# Fitting a nanobody to the phosphatase SixA

How does a binder engage a site where charged side chains sit beside nonpolar ones? Charges give up favorable contact with water when buried and need well-placed partners, while prolines and leucines call for close packing. Phosphohistidine phosphatase SixA, from an unclassified member of Candidatus Omnitrophota, presents such a mixture. All structures and binding outcomes here are computed, and none comes from a measurement.

Target sequence: MKLYLMRHGDAVGPHEDPDRSLSAQGKLDVGKIAQFLKRARVQASEIFHSDKKRAKETAILVKSLINLPAKLTQRDCLGPDDPIDMIFNELTDRQEDLLIVGHLPFLPRLISKLVVGEEDKHVISLGTGTVVAMYRDASRHWQIVWVVSPELA

Starting nanobody: QVQLVESGGGLVQAGGSLRLSCAASRRIGRIYYMAWFRQAPGKEREFVAKINWGEGDATYGDSVKGRFTISRDKGKNTVYLQMDSLKPEDTAVYYCAAATSYTPSTSESAYAYWGQGTQVTVSS

Here is the predicted structure of the unmutated complex.
């Protein structure tokens, strides 16, 4: 099973927009990473995103830019400070490939738990717009396949 | 030695404003949250505000919502508290705190690092 974890694109500050939409730079960065995802032939049946506008906009842009025939699903359990337990348990037996658009420190906590079995290990650094590709093998071991930031795409 | 340094406290009249700053030493390592707490004379220390260091999202105590704003400058490794519409009830020692674990909380026990405090006094 393939899992893609993406931190949302750069967002404006709350003074500019209380809902913190994507900045102009955030949209450009998501565009760069979407071109990479298309070249890498990334596929997913569903895209989960948090209720934060910056995550929703990132998910919509990625889906549109790579013509991904995936269902967009907002999840209440993907906030920056939310417990990872619900998503971690769901991923244990999920068969369908998935893209999740989320936040710090939620995504690093989830990655740490998947790879090393503990959520409070500092195994990865995620800038905005960064995508982590992961794979769960037949023995249910999770491996990081690649990590790409917009400036590398 | 001192890893969190608060500044900006002082005496202000009711209705006035103050801006607190807290510079965090790079020796603390990775910060996930920074927070402000306060302790009025004869009272227990109470939560004022926290900020998610990476995302910039803020959480406020009920008594300060709409009047106080927490913000950060990652380049300066500094957290700020803008305090507007100050009341005599806001008189307290204000403490900066930093959390180096992923677990978000408004509880004192979540914060491993503390500043020495800065006095804020609001006169009528």
């Amino acid at each position: 099973m393939k899992l893609y974890l993406m931190r949302h694109g750069d967002a404006v500050g709350p003074h500019e927009d209380p809902d913190r939409s994507l900045s102009a730079q955030g949209k450009l960065d998501v565009g760069k990473i979407a071109q990479f995802l298309k070249r890498a032939r990334v596929q997913a049946s569903e895209i989960f995103h948090s209720d934060k506008k910056r995550a929703k906009e990132t998910a919509i842009l990625v889906k549109s830019l790579i013509n991904l025939p995936a269902k967009l699903t907002q999840r209440d359990c993907l906030g920056p400070d939310d417990p990872i337990d619900m998503i971690f348990n769901e991923l244990t037996d999920r068969q369908e490939d998935l893209l999740i658009v989320g936040h710090l420190p939620f995504l690093p906590r989830l990655i740490s738990k998947l790879v090393v079995g503990e959520e409070d290990k500092h195994v990865i650094s995620l800038g905005t717009g960064t995508v982590v590709a992961m794979y769960r093998d037949a023995s249910r071991h999770w491996q990081i396949v690649w990590v790409v930031s917009p400036e590398l795409a | 030695q001192v890893q969190l340094v608060e500044s900006g406290g002082g005496l202000v009249q009711a209705g006035g404003s103050l801006r607190l700053s807290c510079a965090a030493s790079r020796r603390i390592g990775r910060i996930y949250y920074m927070a402000w707490f306060r302790q009025a004379p004869g009272k227990e220390r109470e939560f004022v505000a926290k900020i998610n260091w990476g995302e910039g999202d803020a959480t406020y105590g009920d008594s300060v919502k709409g009047r106080f704003t927490i913000s950060r400058d990652k380049g300066k490794n500094t957290v700020y508290l803008q305090m507007d519409s100050l009341k005599p009830e806001d008189t307290a020692v204000y403490y900066c705190a930093a959390a180096t674990s992923y677990t978000p909380s408004t509880s004192e026990s979540a914060y491993a690092y503390w500043g020495q405090g800065t006095q804020v006094t609001v006169s009528s």

Numbering is sequential along each chain and follows no antibody scheme. The binder's CDR2 loop places Glu55 among target Arg7, His8, Arg54 and His103. CDR1 meets target Asp81, Pro105 and His122, and CDR3 extends toward target Arg109 and Asp120. Each variant is compared with its parent, the best design so far.

## The CDR3 edge near target Asp120

The predicted effect of T100S/S101D is to reduce binding. Binder Thr100 only grazes target His122, and serine makes no lasting contact. Binder Asp101, like the serine it replaces, brushes target Asp120, while binder Tyr102 loses its backbone hydrogen bond to that residue. Repulsion between the aspartates is plausible, but neither replacement is tested alone.

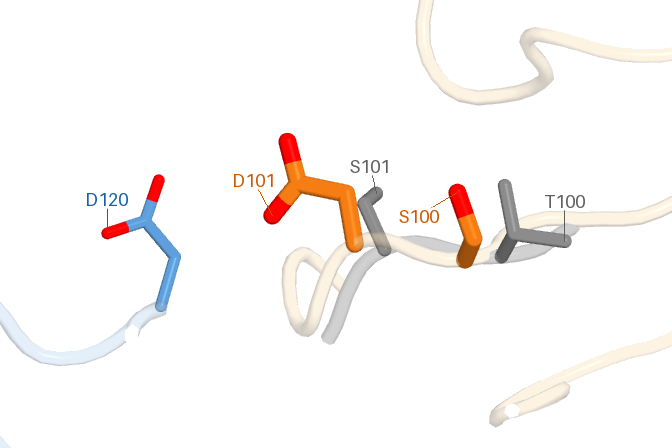
T100S/S101D near target Asp120, with old side chains in gray, new ones in orange and target residues in blue. These views use one predicted model apiece and draw its polar contacts as dashes; the text counts only contacts that most of the models share.

## The CDR1 tyrosines and CDR2 position 57

With Y32G, predicted binding deteriorates sharply. Binder Tyr32 rests against target His122 and hydrogen-bonds to it, whereas the glycine variant cannot be placed reliably. Losing the ring and loosening the backbone could both contribute.

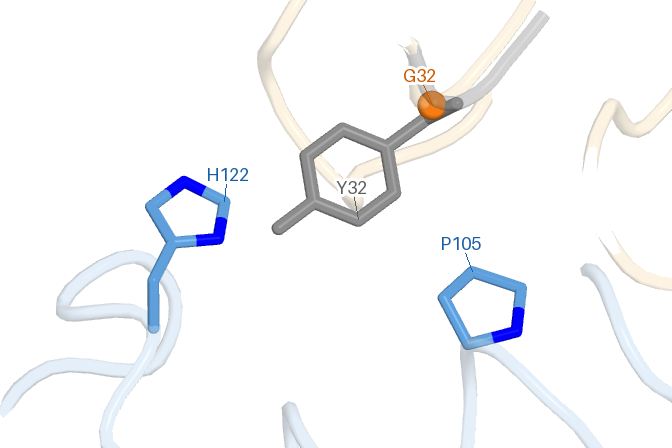
Y32G with target Pro105 and His122.

D57S is modelled as a severely compromised binder. Binder Asp57 forms salt bridges with target Arg20 and Arg54, and with serine no dependable complex emerges. A short, neutral side chain is probably a poor partner for these arginines.

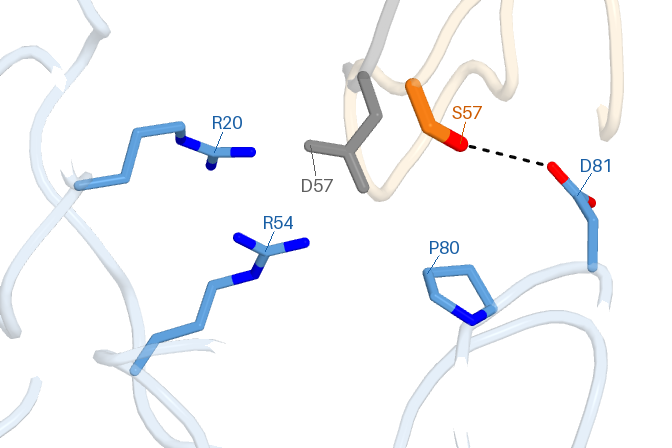
D57S with target Arg20, Arg54, Pro80 and Asp81.

In the prediction, D57E makes the binder less sticky toward SixA. Glutamate keeps the salt bridge to target Arg54 but trades target Arg20 for Lys52. The penalty is milder than with serine, suggesting that both charge and reach matter.

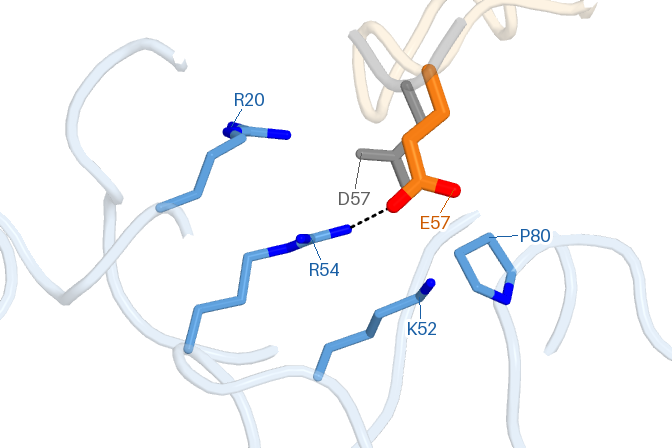
D57E with target Arg20, Lys52, Arg54 and Pro80.

Modelling suggests that with Y32R/D57L the binder loses much of its affinity. The replacements remove the ring facing target His122 and the carboxylate paired with target Arg20 and Arg54. The bound arrangement becomes uncertain, and the cost cannot be divided between them.

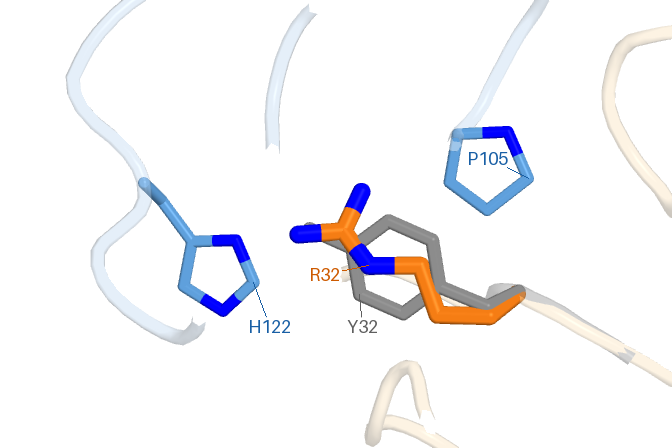
Y32R from this variant, overlaid on the parent's pose, with target Pro105 and His122.

Y32F/Y33I is expected to weaken binding greatly. In the parent, Tyr32 hydrogen-bonds to target His122, while Tyr33 hydrogen-bonds to target Asp81 and lies against target Pro105. The variant lacks both hydroxyls and the ring at position 33, and it finds no convincing fit.

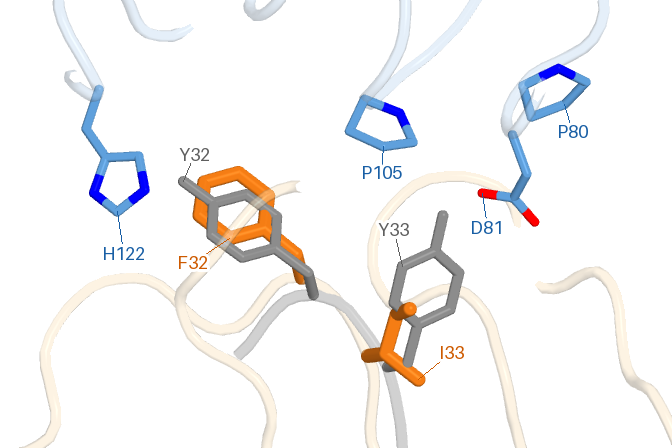
Y32F/Y33I with target Pro80, Asp81, Pro105 and His122.

The computed effect of Y33F alone is to reduce binding. Phenylalanine still touches target Asp81 but cannot hydrogen-bond to it, and its packing with target Pro105 is gone. Binder Tyr102 also loses contact with target Pro108. The hydroxyl may therefore help position the ring as well as supply a bond. The starting design remains the parent.

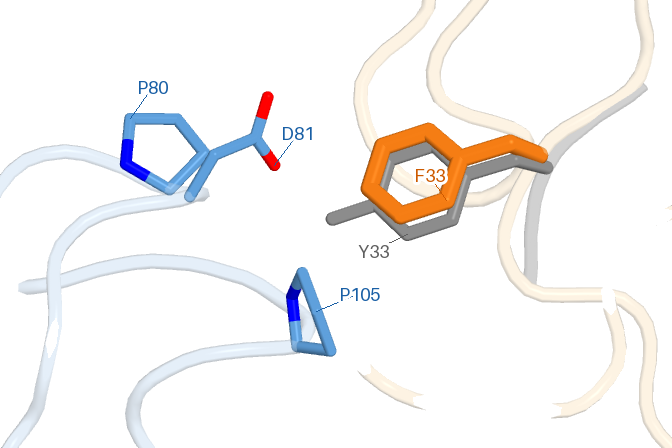
Y33F with target Pro80, Asp81 and Pro105.

## The rim, from target Pro14 to His122

For G56D/S101K, predicted binding improves, and this variant becomes the parent. Binder Gly56 only skims target Arg20, and aspartate makes similarly faint contact with target Pro14 and Arg20. Binder Ser101 brushes target Asp120, whereas lysine has no steady partner. Binder Tyr102 leaves target Pro105 and Pro108 to pack against target Asp81 and hydrogen-bond to its backbone, and binder Tyr33 also loses its packing with Pro105.

These contacts do not readily explain the gain. Each new charge is opposite to a nearby target charge, so longer-range attraction may help, but neither replacement can be credited alone.

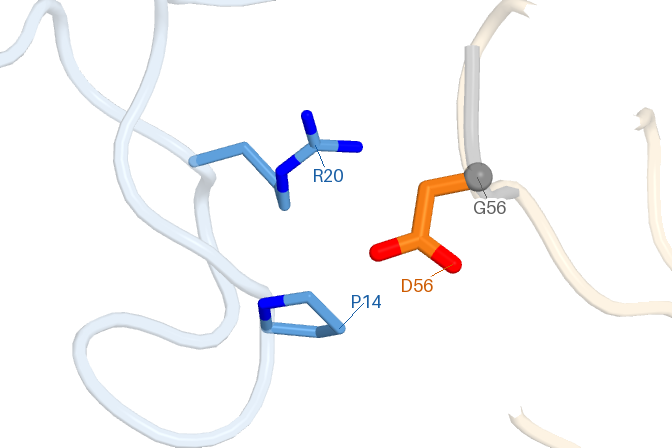
G56D with target Pro14 and Arg20.

Y32R behaves in the model as a weaker binder than this parent. Arginine preserves a hydrogen bond to target His122 but loses the tyrosine's packing against target Pro105 and His122. Although CDR3 gains contacts, binder Tyr33 and Asn52 lose interactions with target Asp81, and binder Glu55 separates from target Pro80. A hydrogen bond alone appears to be no substitute for the ring.

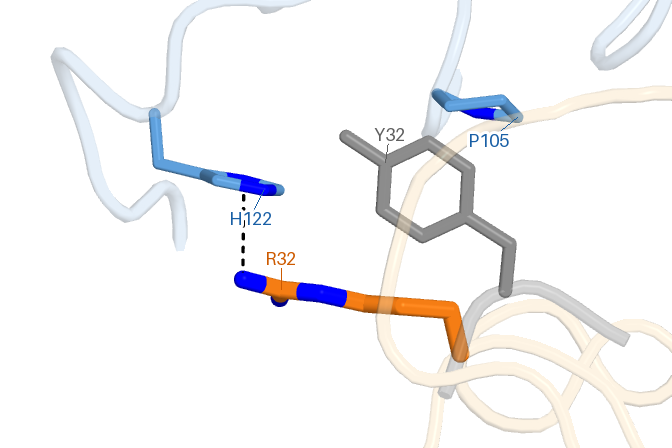
Y32R with target Pro105 and His122.

## Around target Asp81 and Pro105

As computed, N52Y/Y102L renders the binder far less sticky. Binder Asn52 hydrogen-bonds to target Asp81 and the backbone of target Leu104, while binder Tyr102 contacts target Asp81 and Arg109. With both replaced, the model settles on no reliable complex. Tyrosine may be too bulky at position 52, though the leucine could also be responsible.

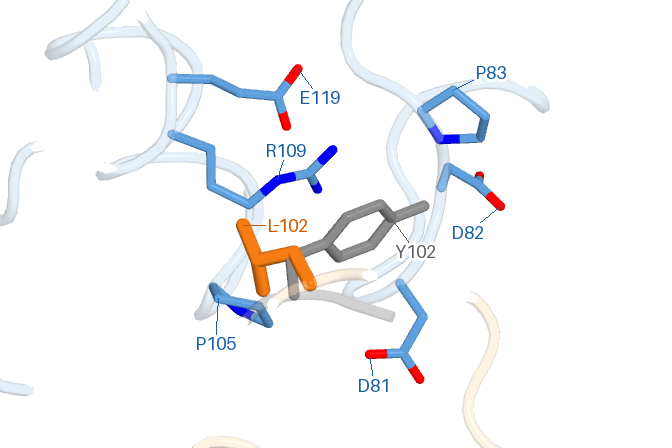
Y102L from this variant, overlaid on the parent's pose, with target Asp81, Asp82, Pro83, Pro105, Arg109 and Glu119.

Modelling suggests a large loss of affinity upon Y33S. Binder Tyr33 both packs against and hydrogen-bonds to target Asp81, and the serine variant has no well-defined placement. Serine keeps a hydroxyl but probably cannot span the same distance.

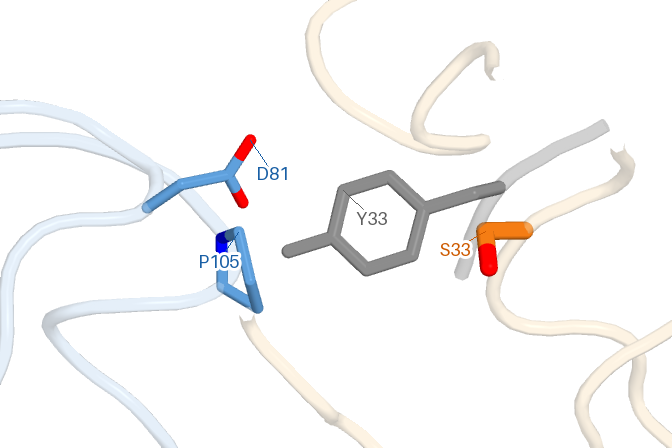
Y33S with target Asp81 and Pro105.

Y33D is expected to weaken binding severely. Again the ring that meets target Asp81 is gone, and no trustworthy fit results. A new negative charge near that aspartate may add repulsion.

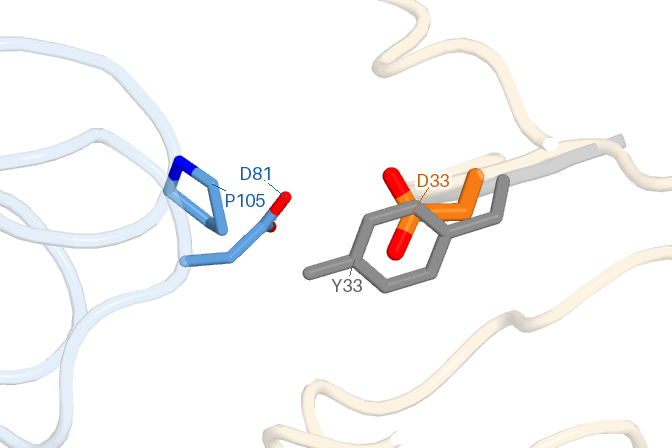
Y33D with target Asp81 and Pro105.

What Y102M does to predicted binding is improve it, and the replacement is carried forward. Methionine gives up the tyrosine's contacts with target Asp81, keeps target Arg109, and settles against target Pro105, Pro108 and Asp120, with a backbone hydrogen bond to the last. Binder Lys50 now forms a salt bridge with target Asp81, binder Tyr33 regains target Pro105, and binder Asp56 rests against target Pro14. A flexible, nonpolar chain may follow this uneven surface better than a rigid ring.

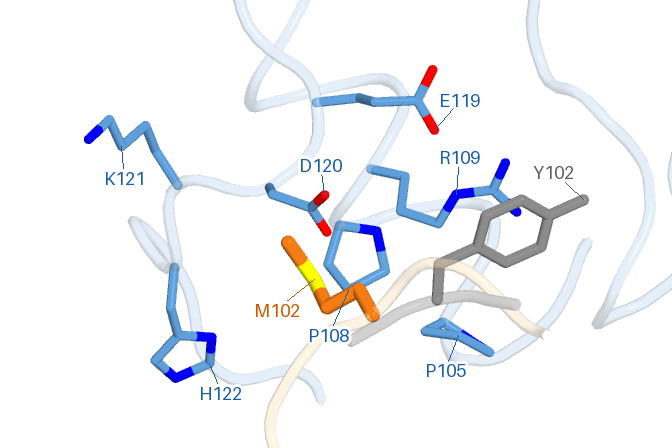
Y102M with target Pro105, Pro108, Arg109 and Glu119 through His122.

With Y33N, modelled binding deteriorates greatly. Asparagine scarcely reaches target Asp81, losing the tyrosine's hydrogen bond and its packing there and at target Pro105. Binder Tyr32 and Asp56 also lose packing, and new CDR3 contacts with target Arg109 and Glu119 do not compensate. As with serine and aspartate, polarity without the ring seems insufficient.

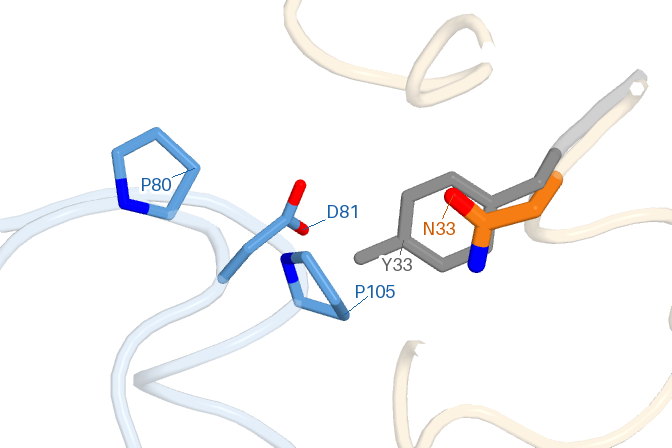
Y33N with target Pro80, Asp81 and Pro105.

## CDR2 and the basic pocket

E55F is predicted to be a badly compromised binder. Binder Glu55 forms salt bridges with target Arg7 and Arg54 and hydrogen-bonds to target His8, His103 and the Leu104 backbone. A phenyl ring can supply none of these interactions, which likely explains why the variant cannot be placed with confidence.

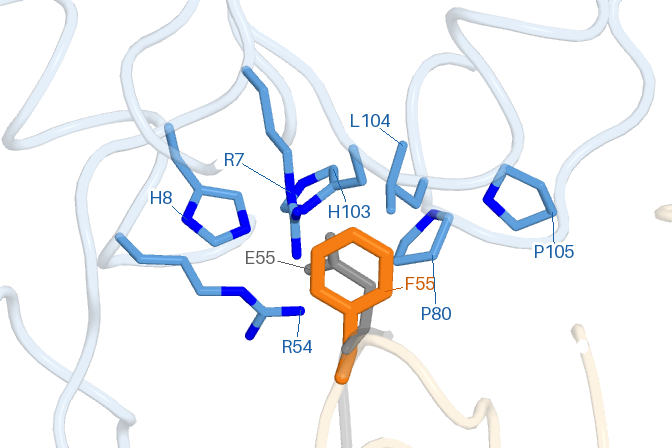
E55F, overlaid on the parent's pose, with target Arg7, His8, Arg54, Pro80, His103, Leu104 and Pro105.

In the model, K50R/G54P makes the binder stickier, and both replacements join the parent. Binder Arg50 keeps the lysine's salt bridge with target Asp81. Binder Pro54 keeps the glycine's backbone hydrogen bond to target Arg7 and adds packing against target Leu104. Binder Lys101 and Met102 gain packing with target Asp120 and His122, respectively, while binder Thr103 and Tyr32 lose their hydrogen bonds to those same residues. Proline may stiffen the loop while covering nonpolar surface, but its contribution is not separated from that of arginine.

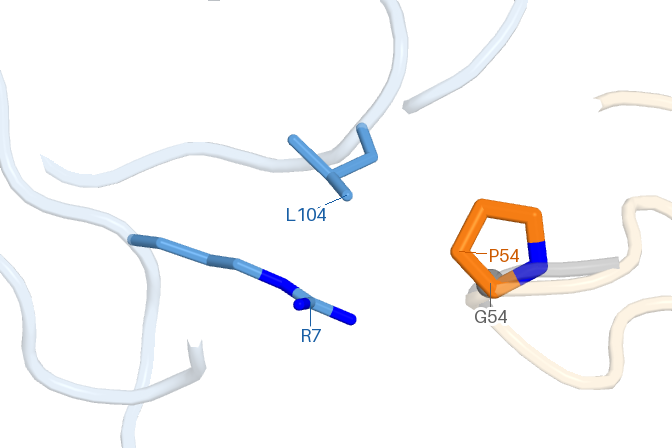
G54P with target Arg7 and Leu104.

Modelling suggests that affinity falls steeply upon Y32Q/E55H. Glutamine removes the ring lying against target Pro105 and His122, and histidine removes the negative charge facing target Arg7 and Arg54. No reliable complex emerges. Either replacement could be costly, given the single replacements at these positions.

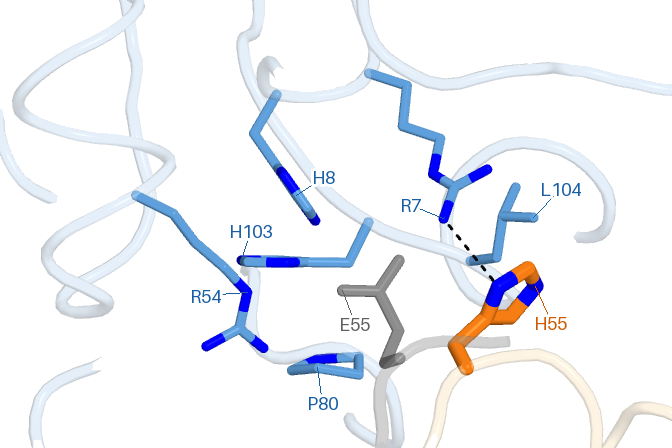
E55H with target Arg7, His8, Arg54, Pro80, His103 and Leu104.

## The whole interface

The best design overall carries K50R/G54P/G56D/S101K/Y102M. It is predicted to bind far better than the starting nanobody, with a confidently modelled interface.

Final sequence: QVQLVESGGGLVQAGGSLRLSCAASRRIGRIYYMAWFRQAPGKEREFVARINWPEDDATYGDSVKGRFTISRDKGKNTVYLQMDSLKPEDTAVYYCAAATKMTPSTSESAYAYWGQGTQVTVSS

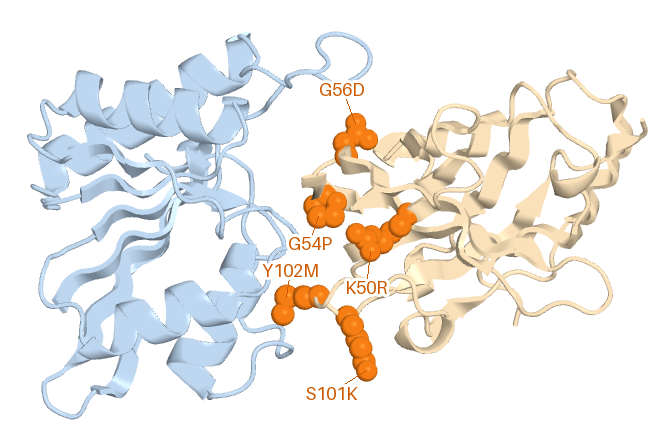
The final complex, with the target in pale blue, the binder in pale orange and side chains that differ from the start as orange spheres.

The predictions favor a binder that meets SixA's arginines with acidic CDR2 side chains: glutamate at position 55 for the pocket, and the shorter aspartate at 57. They favor tyrosine at 32, apparently for its packing, and at 33, where ring and hydroxyl both seem to count. Binder Asn52 and a basic residue at 50 complete the polar contacts around target Asp81.

At binder position 102, methionine is favored over tyrosine against target Pro105 and Pro108. Binder Asp56 with Lys101, and Arg50 with Pro54, are supported only as pairs. The predictions argue against removing either CDR1 ring, giving up the negative charge at 55 or 57, or lengthening the side chain at 57, and more tentatively against placing an acid beside target Asp120.